Side-chain swaps in a nanobody against a biotin carboxyl carrier protein

The target, an actinomycete acetyl-CoA carboxylase biotin carboxyl carrier protein subunit: PLAPLAAALADASTRAGRFGGWRNLPSQPQVKRYAMAGEEHEVRYHHTRTGLTADGVRVVHADAERVVLETDGVRRRFDIARHGDRIHVNATALTALPRFPDPTTQHAPGSLLAPMPGTVVRVAEGLTEGATVQAGQPLLWLEAMKMEHRITAPSTGTLAELNAVPGQQVTVGSLLAVVQAT

The starting nanobody: QVQLQESGGGLVQPGGSLRLSCAASGDISSFNMIGWYRQAPGHQRELVAVKMIYSPTNYTESVKGRFTISRDNARKMVYLQMNSLKPEDTAVYYCNALVIYRVGGRYGYDEYWGQGTQVTVSS

The predicted pose of the binder on its target:
């Protein structure tokens, strides 16, 4: 169903027009969630230098009140009416869900996720899974945006996983290590 | 959906100071990365300062000791204090943030950029 995607693109359109100017770095996918007919729908889109895009469709037009999508040569128009978190897309009612899941499940405790794309340059010497680490102890270095970034243990505890290896390319969200606090 | 808006740019003489502000429309306490980038005409956007979760604040070499990133979570503000400004610091400065979240057992993320504020260092 395209109605949730249309709602997401309409919402994104209201934001893009006010802030312009971040055209030189590719945006990462945006994710939005809606309840429709008692089911959750997750949709993805990108903000690019030439406008909004989404996989599997061509975005012909998107503004706060109308979205036009094309699939397989067929153009479909979606008229959007919004009242807070309640959204009507043509005759279909949607409810916007919180952008973030429950904060306690967004990041597993102790997981170190890469916050940007980059390359693991090195891992701290003598570091093995099962070892005790101290809060602030260096674990690895990530090269990103022409800088080396030192990644440290978030807490004192056990290094339960060490996924990073020198030379490894990572993306946003790649699991680098897990420290189980004691 | 967080929106970022920079302010505090302007014209300043060499050796002067400016404090850039970045107002966020939502909570910033959970950001995995907050940073400042700059872009001079004819150049690629470059990272100036960044605070990634579980990492010390990092600065590009040309600004170390002169620039300081900070934030005020209660006011939803990120700052860049720029001291001892030089003509080569002239650029549009952009606030940037990233948050990682889990949806349906997968990790996703949102990345936010402001529109930029011009800083000009000239006599």
């Amino acid at each position: 169903p395209l109605a949730p995607l249309a709602a997401a693109l309409a919402d994104a359109s209201t934001r893009a027009g006010r802030f312009g100017g971040w055209r030189n770095l590719p945006s990462q996918p945006q994710v939005k969630r809606y309840a429709m007919a008692g089911e959750e729908h997750e949709v993805r889109y990108h903000h690019t230098r030439t406008g909004l895009t989404a996989d599997g469709v061509r975005v012909v037009h998107a503004d706060a009140e109308r979205v036009v999508l094309e699939t397989d040569g067929v153009r479909r128009r979606f008229d959007i009416a919004r009242h807070g978190d309640r959204i009507h897309v043509n005759a279909t009612a949607l409810t916007a869900l919180p952008r973030f899941p429950d904060p306690t499940t967004q990041h597993a405790p102790g997981s170190l996720l890469a916050p940007m794309p980059g390359t693991v340059v090195r891992v701290a010497e003598g570091l093995t899974e099962g070892a005790t680490v101290q809060a602030g102890q260096p674990l690895l270095w990530l090269e990103a945006m022409k800088m080396e970034h030192r990644i440290t243990a978030p807490s004192t505890g056990t290094l339960a996983e060490l996924n990073a290896v020198p030379g490894q390319q990572v993306t946003v969200g790649s699991l680098l290590a897990v420290v189980q606090a004691t | 959906q967080v929106q970022l808006q920079e302010s505090g740019g302007g014209l300043v003489q060499p050796g002067g100071s400016l404090r850039l502000s970045c107002a966020a429309s939502g909570d910033i306490s959970s950001f995995n990365m907050i940073g400042w980038y700059r872009q001079a005409p004819g150049h690629q956007r470059e990272l100036v300062a960044v605070k990634m979760i579980y990492s010390p604040t990092n600065y590009t070499e040309s600004v170390k000791g002169r620039f300081t990133i900070s934030r005020d979570n209660a006011r939803k503000m990120v700052y860049l204090q720029m001291n001892s400004l030089k003509p080569e610091d002239t650029a549009v400065y952009y606030c940037n943030a990233l948050v990682i979240y889990r949806v349906g057992g997968r990790y996703g993320y949102d990345e936010y950029w402001g529109q930029g504020t011009q800083v000009t260092v000239s006599s």

At the site, the nanobody's CDR2 lay along the target's E148–T152 strand, and its framework covered target M145 and M147. CDR3 reached from a hydrophobic patch at target L113 and V172 to target F100, Q106 and H107. All structures and binding effects described here were computed, and none was measured.

Numbering is sequential along each chain, with no antibody scheme applied. Every swap was in the binder, and each variant was compared with the baseline, the best design up to that point.

Variant 1. S55R+Y101F+Y107T ranked far worse. In CDR2, S55 had hydrogen-bonded to the backbone of target R150. In CDR3, Y101 had rested on target F100 and Q106, and Y107 on target H107 and L113. No reliable pose emerged, but threonine plausibly covered too little of the surface that the ring had occupied.

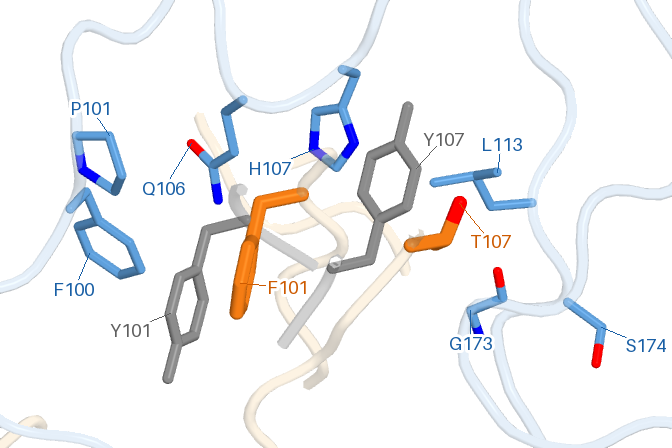
Y107T and Y101F on the baseline pose near target F100, Q106, H107 and L113, with old side chains gray, new ones orange and target residues blue. Here and below, any dashes link polar atoms that lie close in one sampled model; only those that persist from model to model count as bonds in the text.

Variant 2. M52T+V99M+Y101V was computed to be strongly unfavorable. CDR2's M52 had nestled against target P115, M116 and H149, while CDR3's V99 only grazed target Q106. The model could not place this variant with confidence. Short, branched side chains at 52 and 101 may have left gaps where methionine and tyrosine had reached.

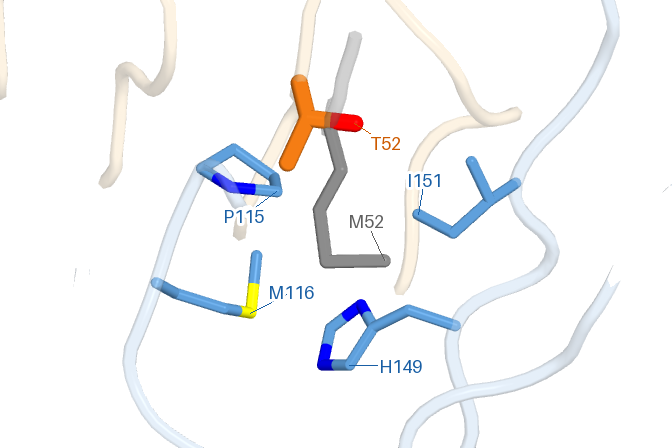
M52T beside target P115, M116, H149 and I151.

Variant 3. N58D+V103F was much less likely to bind, by the model, and yielded no dependable pose. CDR2's N58 had touched target M147 and hydrogen-bonded to target H149 and the E148 backbone. Aspartate lacks the amide's donor group and would bring negative charge near that glutamate. In CDR3, phenylalanine might also have crowded target R33 and E42, which V103 had contacted.

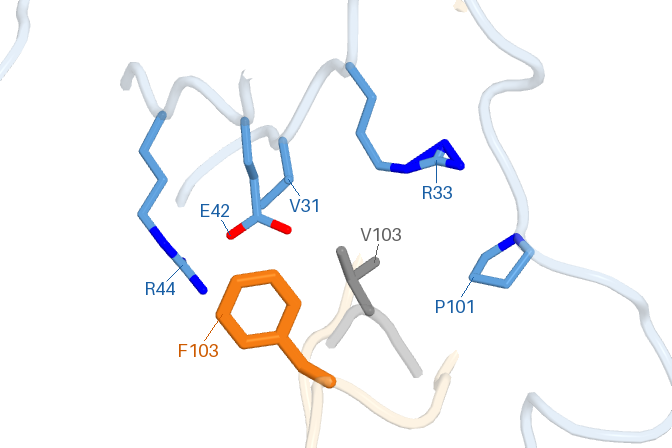
V103F on the baseline pose near target R33 and E42.

Variant 4. L98F+Y101F underperformed in silico. Both swaps were in CDR3, and the pose shifted. L98 had leaned on target V172, whereas F98 merely brushed target P115. F101 traded target F100 and Q106 for P101, and binder R102 also left target Q106. The bulkier residue at 98 apparently bought no useful packing.

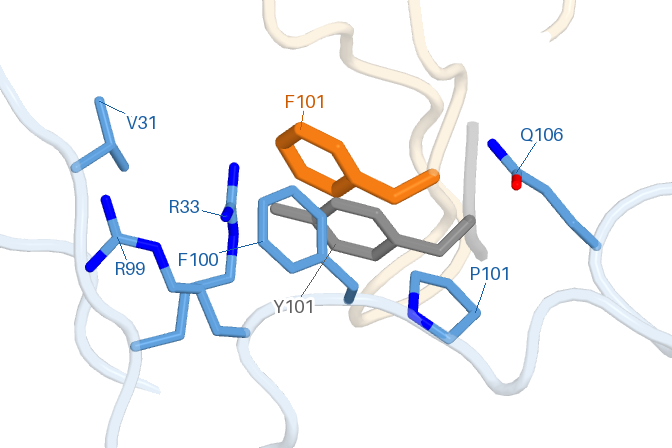
Y101F near target F100, P101 and Q106.

Variant 5. Y59G+Y109D was predicted to weaken binding sharply. CDR2's Y59 had hardly met target M147, but CDR3's Y109 had lain against target Q28 and V172. With no trustworthy pose, one could only infer that a carboxylate suited the valine poorly, or that glycine loosened CDR2.

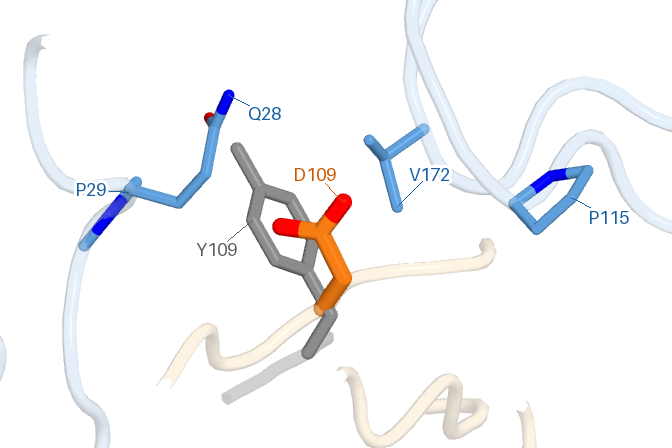
Y109D on the baseline pose near target Q28 and V172.

Variant 6. P56Q+N58W ranked far below the baseline, and its placement was uncertain. Both swaps affected the CDR2 segment along the target strand. Glutamine gave up the rigid proline that had rested on target R150, and tryptophan was probably too large to reproduce N58's hydrogen bonds to target E148 and H149.

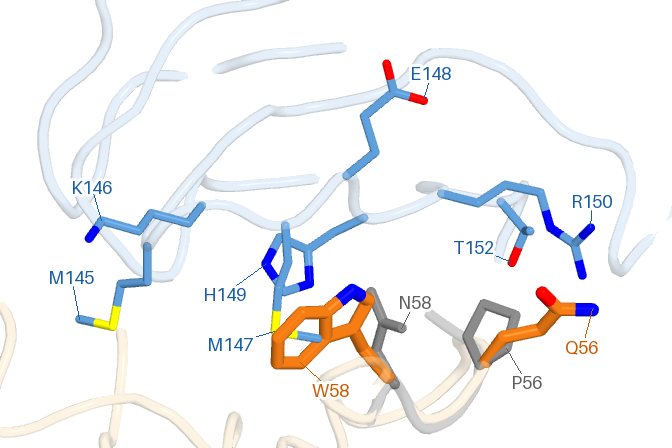
N58W and P56Q on the baseline pose beside target M147, E148, H149 and R150.

Variant 7. Y54R+S55R+Y107F was computed to be unfavorable. CDR2's Y54 had covered target L112 and P154 and hydrogen-bonded to target T152, including backbone to backbone. The nanobody now adopted a different pose: R54 skimmed target T104, R55 formed a salt bridge with target D85, and F107 moved to target L97, P98, F100 and P101. These contacts apparently could not replace the original strand pairing.

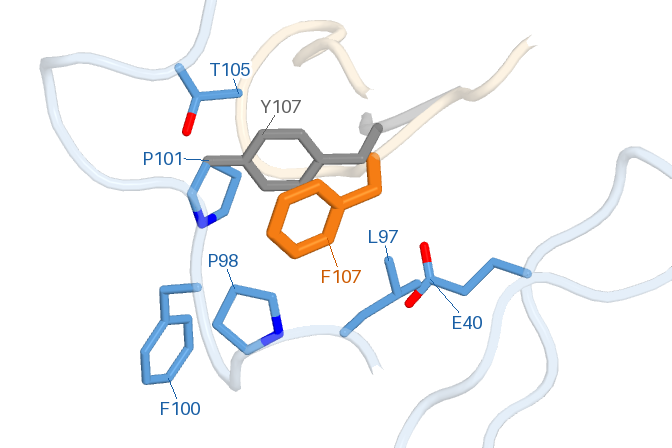
Y107F near target L97, P98, F100 and P101, with the old binder laid onto the new pose.

Variant 8. Y109Q+E111N+Y112N underperformed badly in silico, leaving no credible pose. Of these CDR3 residues, only Y109 had made steady contact, with target Q28 and V172. Losing its hydrophobic surface was a plausible cause, although the other swaps could have altered the loop's shape.

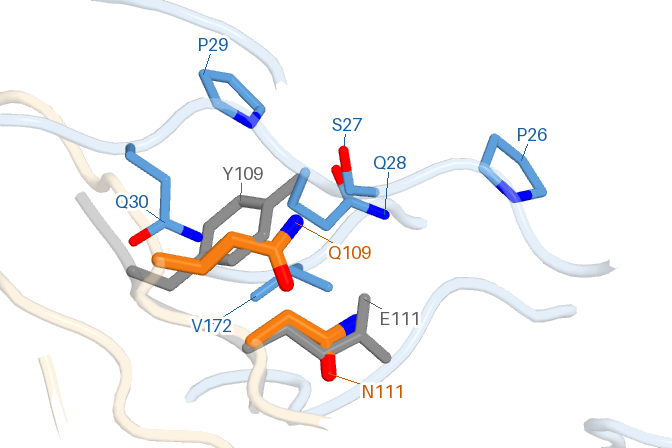
Y109Q and E111N on the baseline pose near target Q28, P29 and V172.

Variant 9. N58L+R102F+Y107N was far less likely to bind, by the model. Leucine could not make N58's side-chain hydrogen bonds, and asparagine offered target H107 and L113 much less surface than Y107 had. Phenylalanine replaced the arginine lying against target Q106. No pose was reliable enough to show which change mattered.

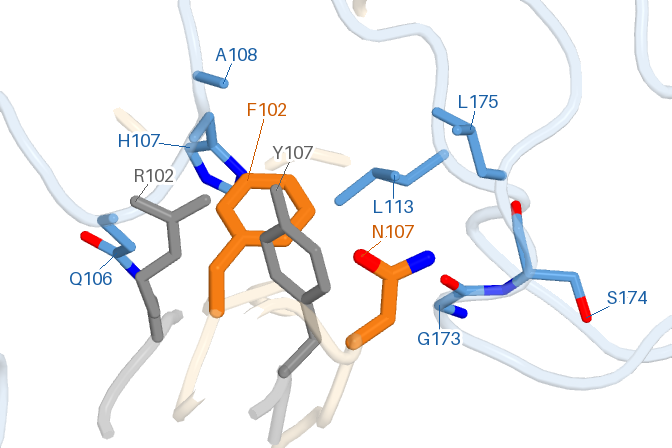
Y107N and R102F on the baseline pose near target Q106, H107 and L113.

Variant 10. P56V+L98M+D110A ranked worse. V56 kept proline's contact with target R150, but M98 left target V172 and only grazed P115. In CDR3, A110 settled on target F100, where aspartate had been marginal near target Q30 and R99. As the pose shifted, binder I100 gained target P115 and framework Y37 lost target M145, so the losses seemed to outweigh the gains.

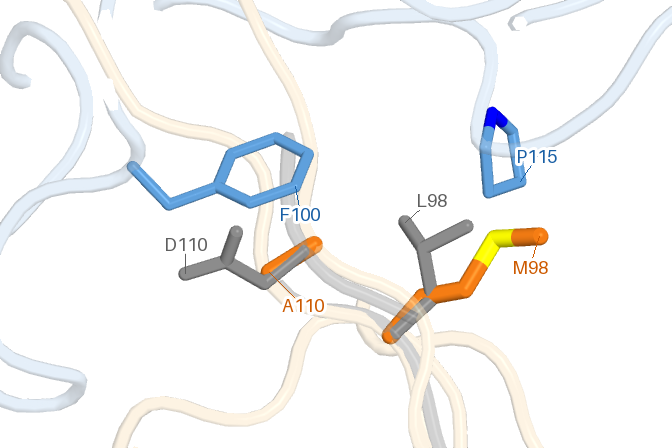
L98M and D110A near target F100 and P115, with the old binder laid onto the new pose.

Variant 11. N32V+Y54R+Y107A was predicted to weaken binding greatly, and no convincing pose was found. CDR1's N32 had made only glancing contact with target H107 and P115. The likelier cost was removing the tyrosine rings that had covered target L112 and P154, and target H107 and L113.

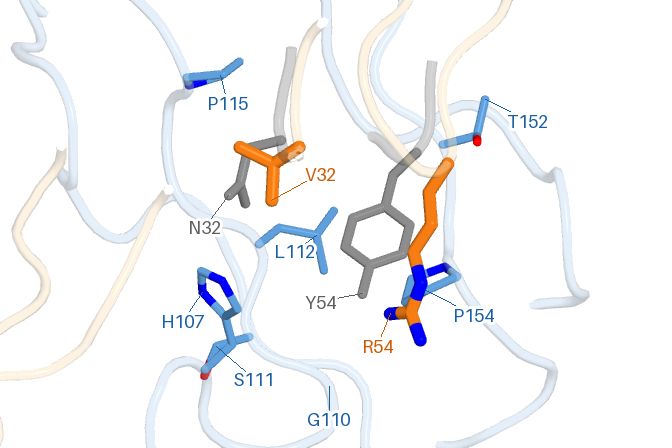
Y54R and N32V on the baseline pose near target H107, L112, P115 and P154.

Variant 12. T57P+V99Y+R106K+D110P underperformed the baseline in silico. Binder P57, K106 and P110 made no lasting contact, and Y99 only brushed target F100. The pose shifted, breaking binder N58's hydrogen bond to target H149 and parting binder L98 from target V172. The prolines, each near a residue that had engaged the target, may have constrained the loops awkwardly.

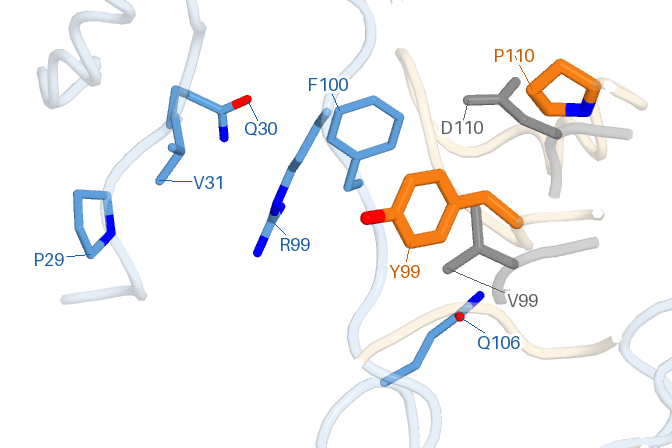
V99Y and D110P near target Q30, R99, F100 and Q106.

Variant 13. S30R+V99Y ranked better and became the baseline. Neither R30 in CDR1 nor Y99 in CDR3 touched the target steadily, and binder R102 lost target Q106, so the contacts did not explain the gain. The result did suggest that V99Y alone had not caused variant 12's decline.

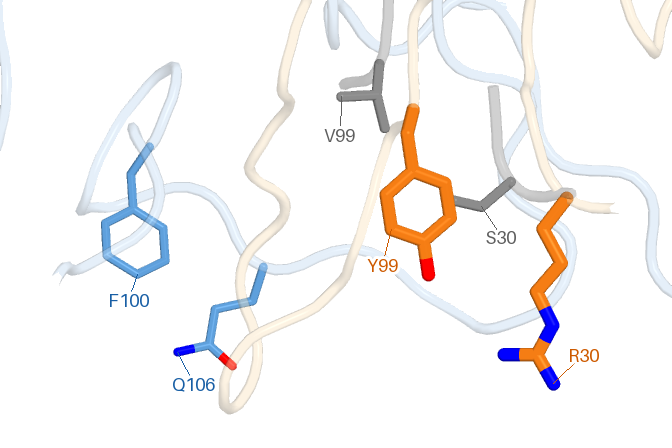
V99Y and S30R near target F100 and Q106.

Variant 14. L98V+V103R+G108D was computed to be highly unfavorable, with no dependable pose. Within CDR3, L98 had contacted target V172, V103 had skimmed target P98, and G108 had skimmed target P98 and R99. Valine shortened the reach at 98, arginine added bulk and charge, and aspartate removed glycine's backbone freedom.

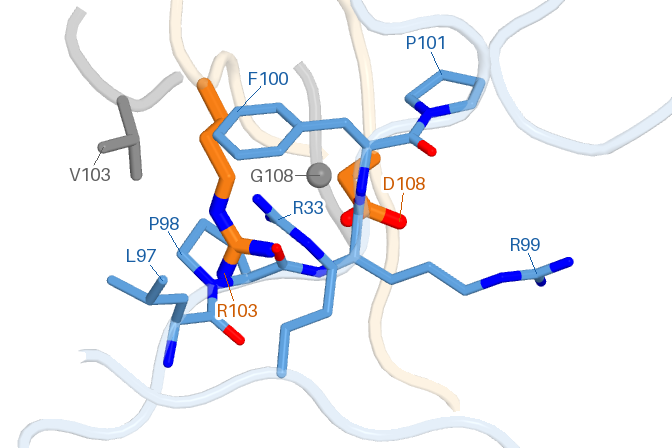
V103R and G108D on the baseline pose near target R33, P98 and R99.

Variant 15. I53E+L98V+V103R+D110Y outperformed the baseline in silico, and all its swaps were carried forward. D110 had scarcely reached target R15. In the shifted pose, Y110 lay against target R99 and hydrogen-bonded to its backbone and to target R33, uses to which a ring bearing a hydroxyl is well suited. R103 formed a salt bridge with target E40, though close to the like-charged target R33. CDR2's E53 just reached target H107, and V98 only grazed target P115 and V172.

Elsewhere, binder M33 gained target P115 and binder I100 gained target G173, while binder E111 lost a salt bridge to target R23. Since variant 14 shared L98V+V103R, its decline probably reflected G108D or the absence of I53E+D110Y.

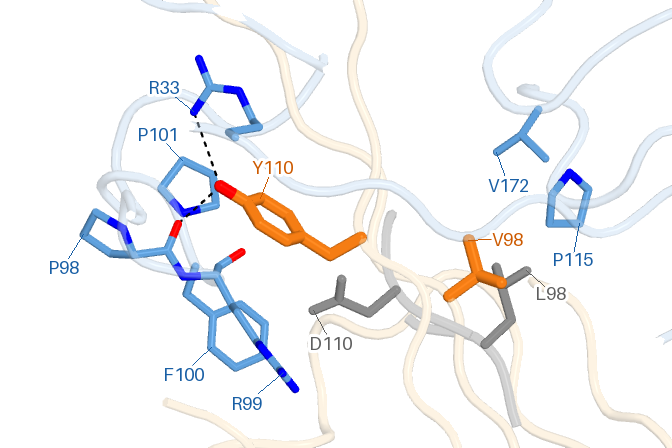
D110Y and L98V near target R33, R99, P115 and V172.

Variant 16. Y107I+Y109D+Y110H+Y112V ranked far worse and could not be placed reliably. These CDR3 tyrosines had spanned the site: Y107 on target H107 and L113, Y109 on target V172, and Y110 and Y112 on target R99. Smaller replacements presumably sacrificed much of that coverage, along with Y110's hydroxyl.

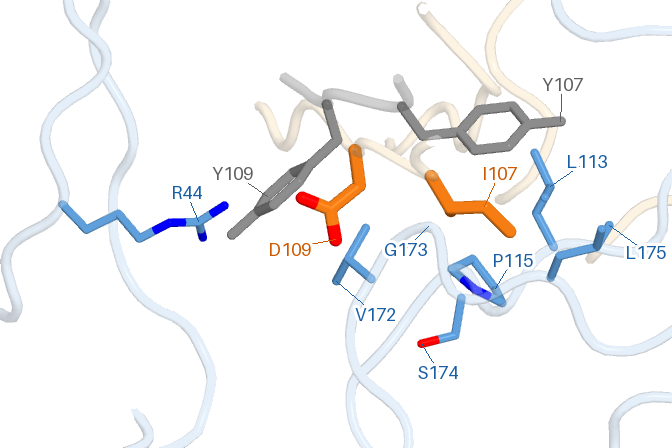
Y107I and Y109D on the baseline pose near target L113, V172 and G173.

Variant 17. M33A+R102Q+R106K was predicted to strengthen binding and became the baseline. In CDR1, A33 kept methionine's contact with target P115 but gave up M116. Q102 stayed against target H107 and added a backbone-to-backbone hydrogen bond with target T105, while K106 remained clear of the target. Binder E53 now hydrogen-bonded to target H107, binder R30 met target Q106, and binder Y101 met target T105. The smaller side chains may have let the loops seat more closely, though no swap was tested alone.

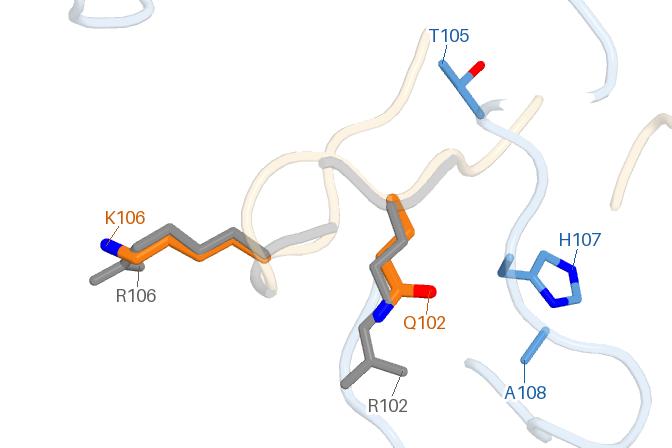
R102Q and R106K near target T105, H107 and A108.

Variant 18. D27T+A33P+Y109I+Y112V was much less likely to bind, by the model. T27 in CDR1 moved from target F100 to L97, while P33 stayed on target P115. I109 touched target V172 and G173 but lacked Y109's backbone hydrogen bond to target R33. V112 lost Y112's packing on target R99 and F100 and its bond to the R99 backbone.

The pose shifted, and although binder Y110 gained target F100, binder Q1, R30 and N32 lost their contacts with target R99, Q106 and H107, respectively. Loosening around this target segment plausibly drove the decline.

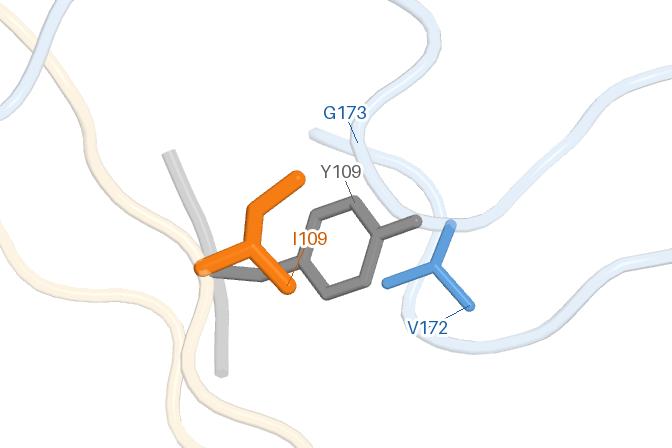
Y109I beside target V172 and G173, with the old binder laid onto the new pose.

The best design overall was variant 17, which combined S30R+M33A+I53E+L98V+V99Y+R102Q+V103R+R106K+D110Y. It ranked far better than the start, and its interface was predicted with confidence.

Its sequence: QVQLQESGGGLVQPGGSLRLSCAASGDISRFNAIGWYRQAPGHQRELVAVKMEYSPTNYTESVKGRFTISRDNARKMVYLQMNSLKPEDTAVYYCNAVYIYQRGGKYGYYEYWGQGTQVTVSS

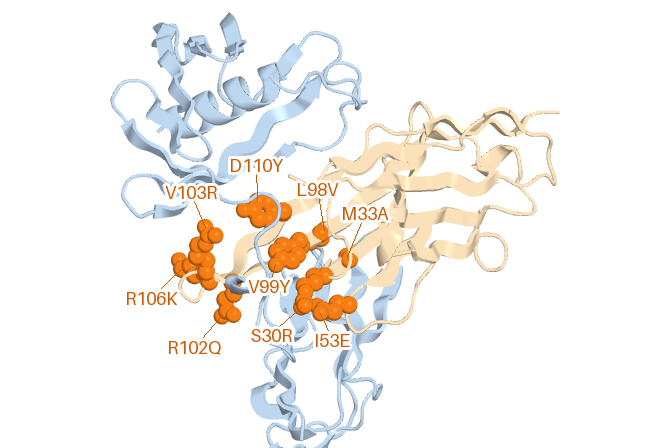
The final complex, with the target pale blue, the binder pale orange and side chains differing from the start as orange spheres.

What did this target want? Along its E148–T152 strand, the predictions favored the original CDR2 contacts: a flexible hydrophobe at binder 52, an aromatic at 54, serine and proline at 55 and 56, and a hydrogen-bonding amide at 58. Framework Y37 and L47 covered the neighboring target methionines, and binder I100, Y107 and Y109 covered the patch around target L113 and V172.

Along target P98–H107, the predictions favored tyrosines that could both pack and hydrogen-bond, at binder 99, 110 and 112. Polar residues at binder 32, 53 and 102 engaged target H107 and T105, and a small residue sufficed at 33. Binder R103's salt bridge did not persist in the final model.

The predictions disfavored variants that stripped CDR3 of its aromatic rings, put arginine at binder 54 or 55, replaced N58, or introduced prolines. Because swaps always came in groups, these preferences were better supported as patterns than as effects of single residues.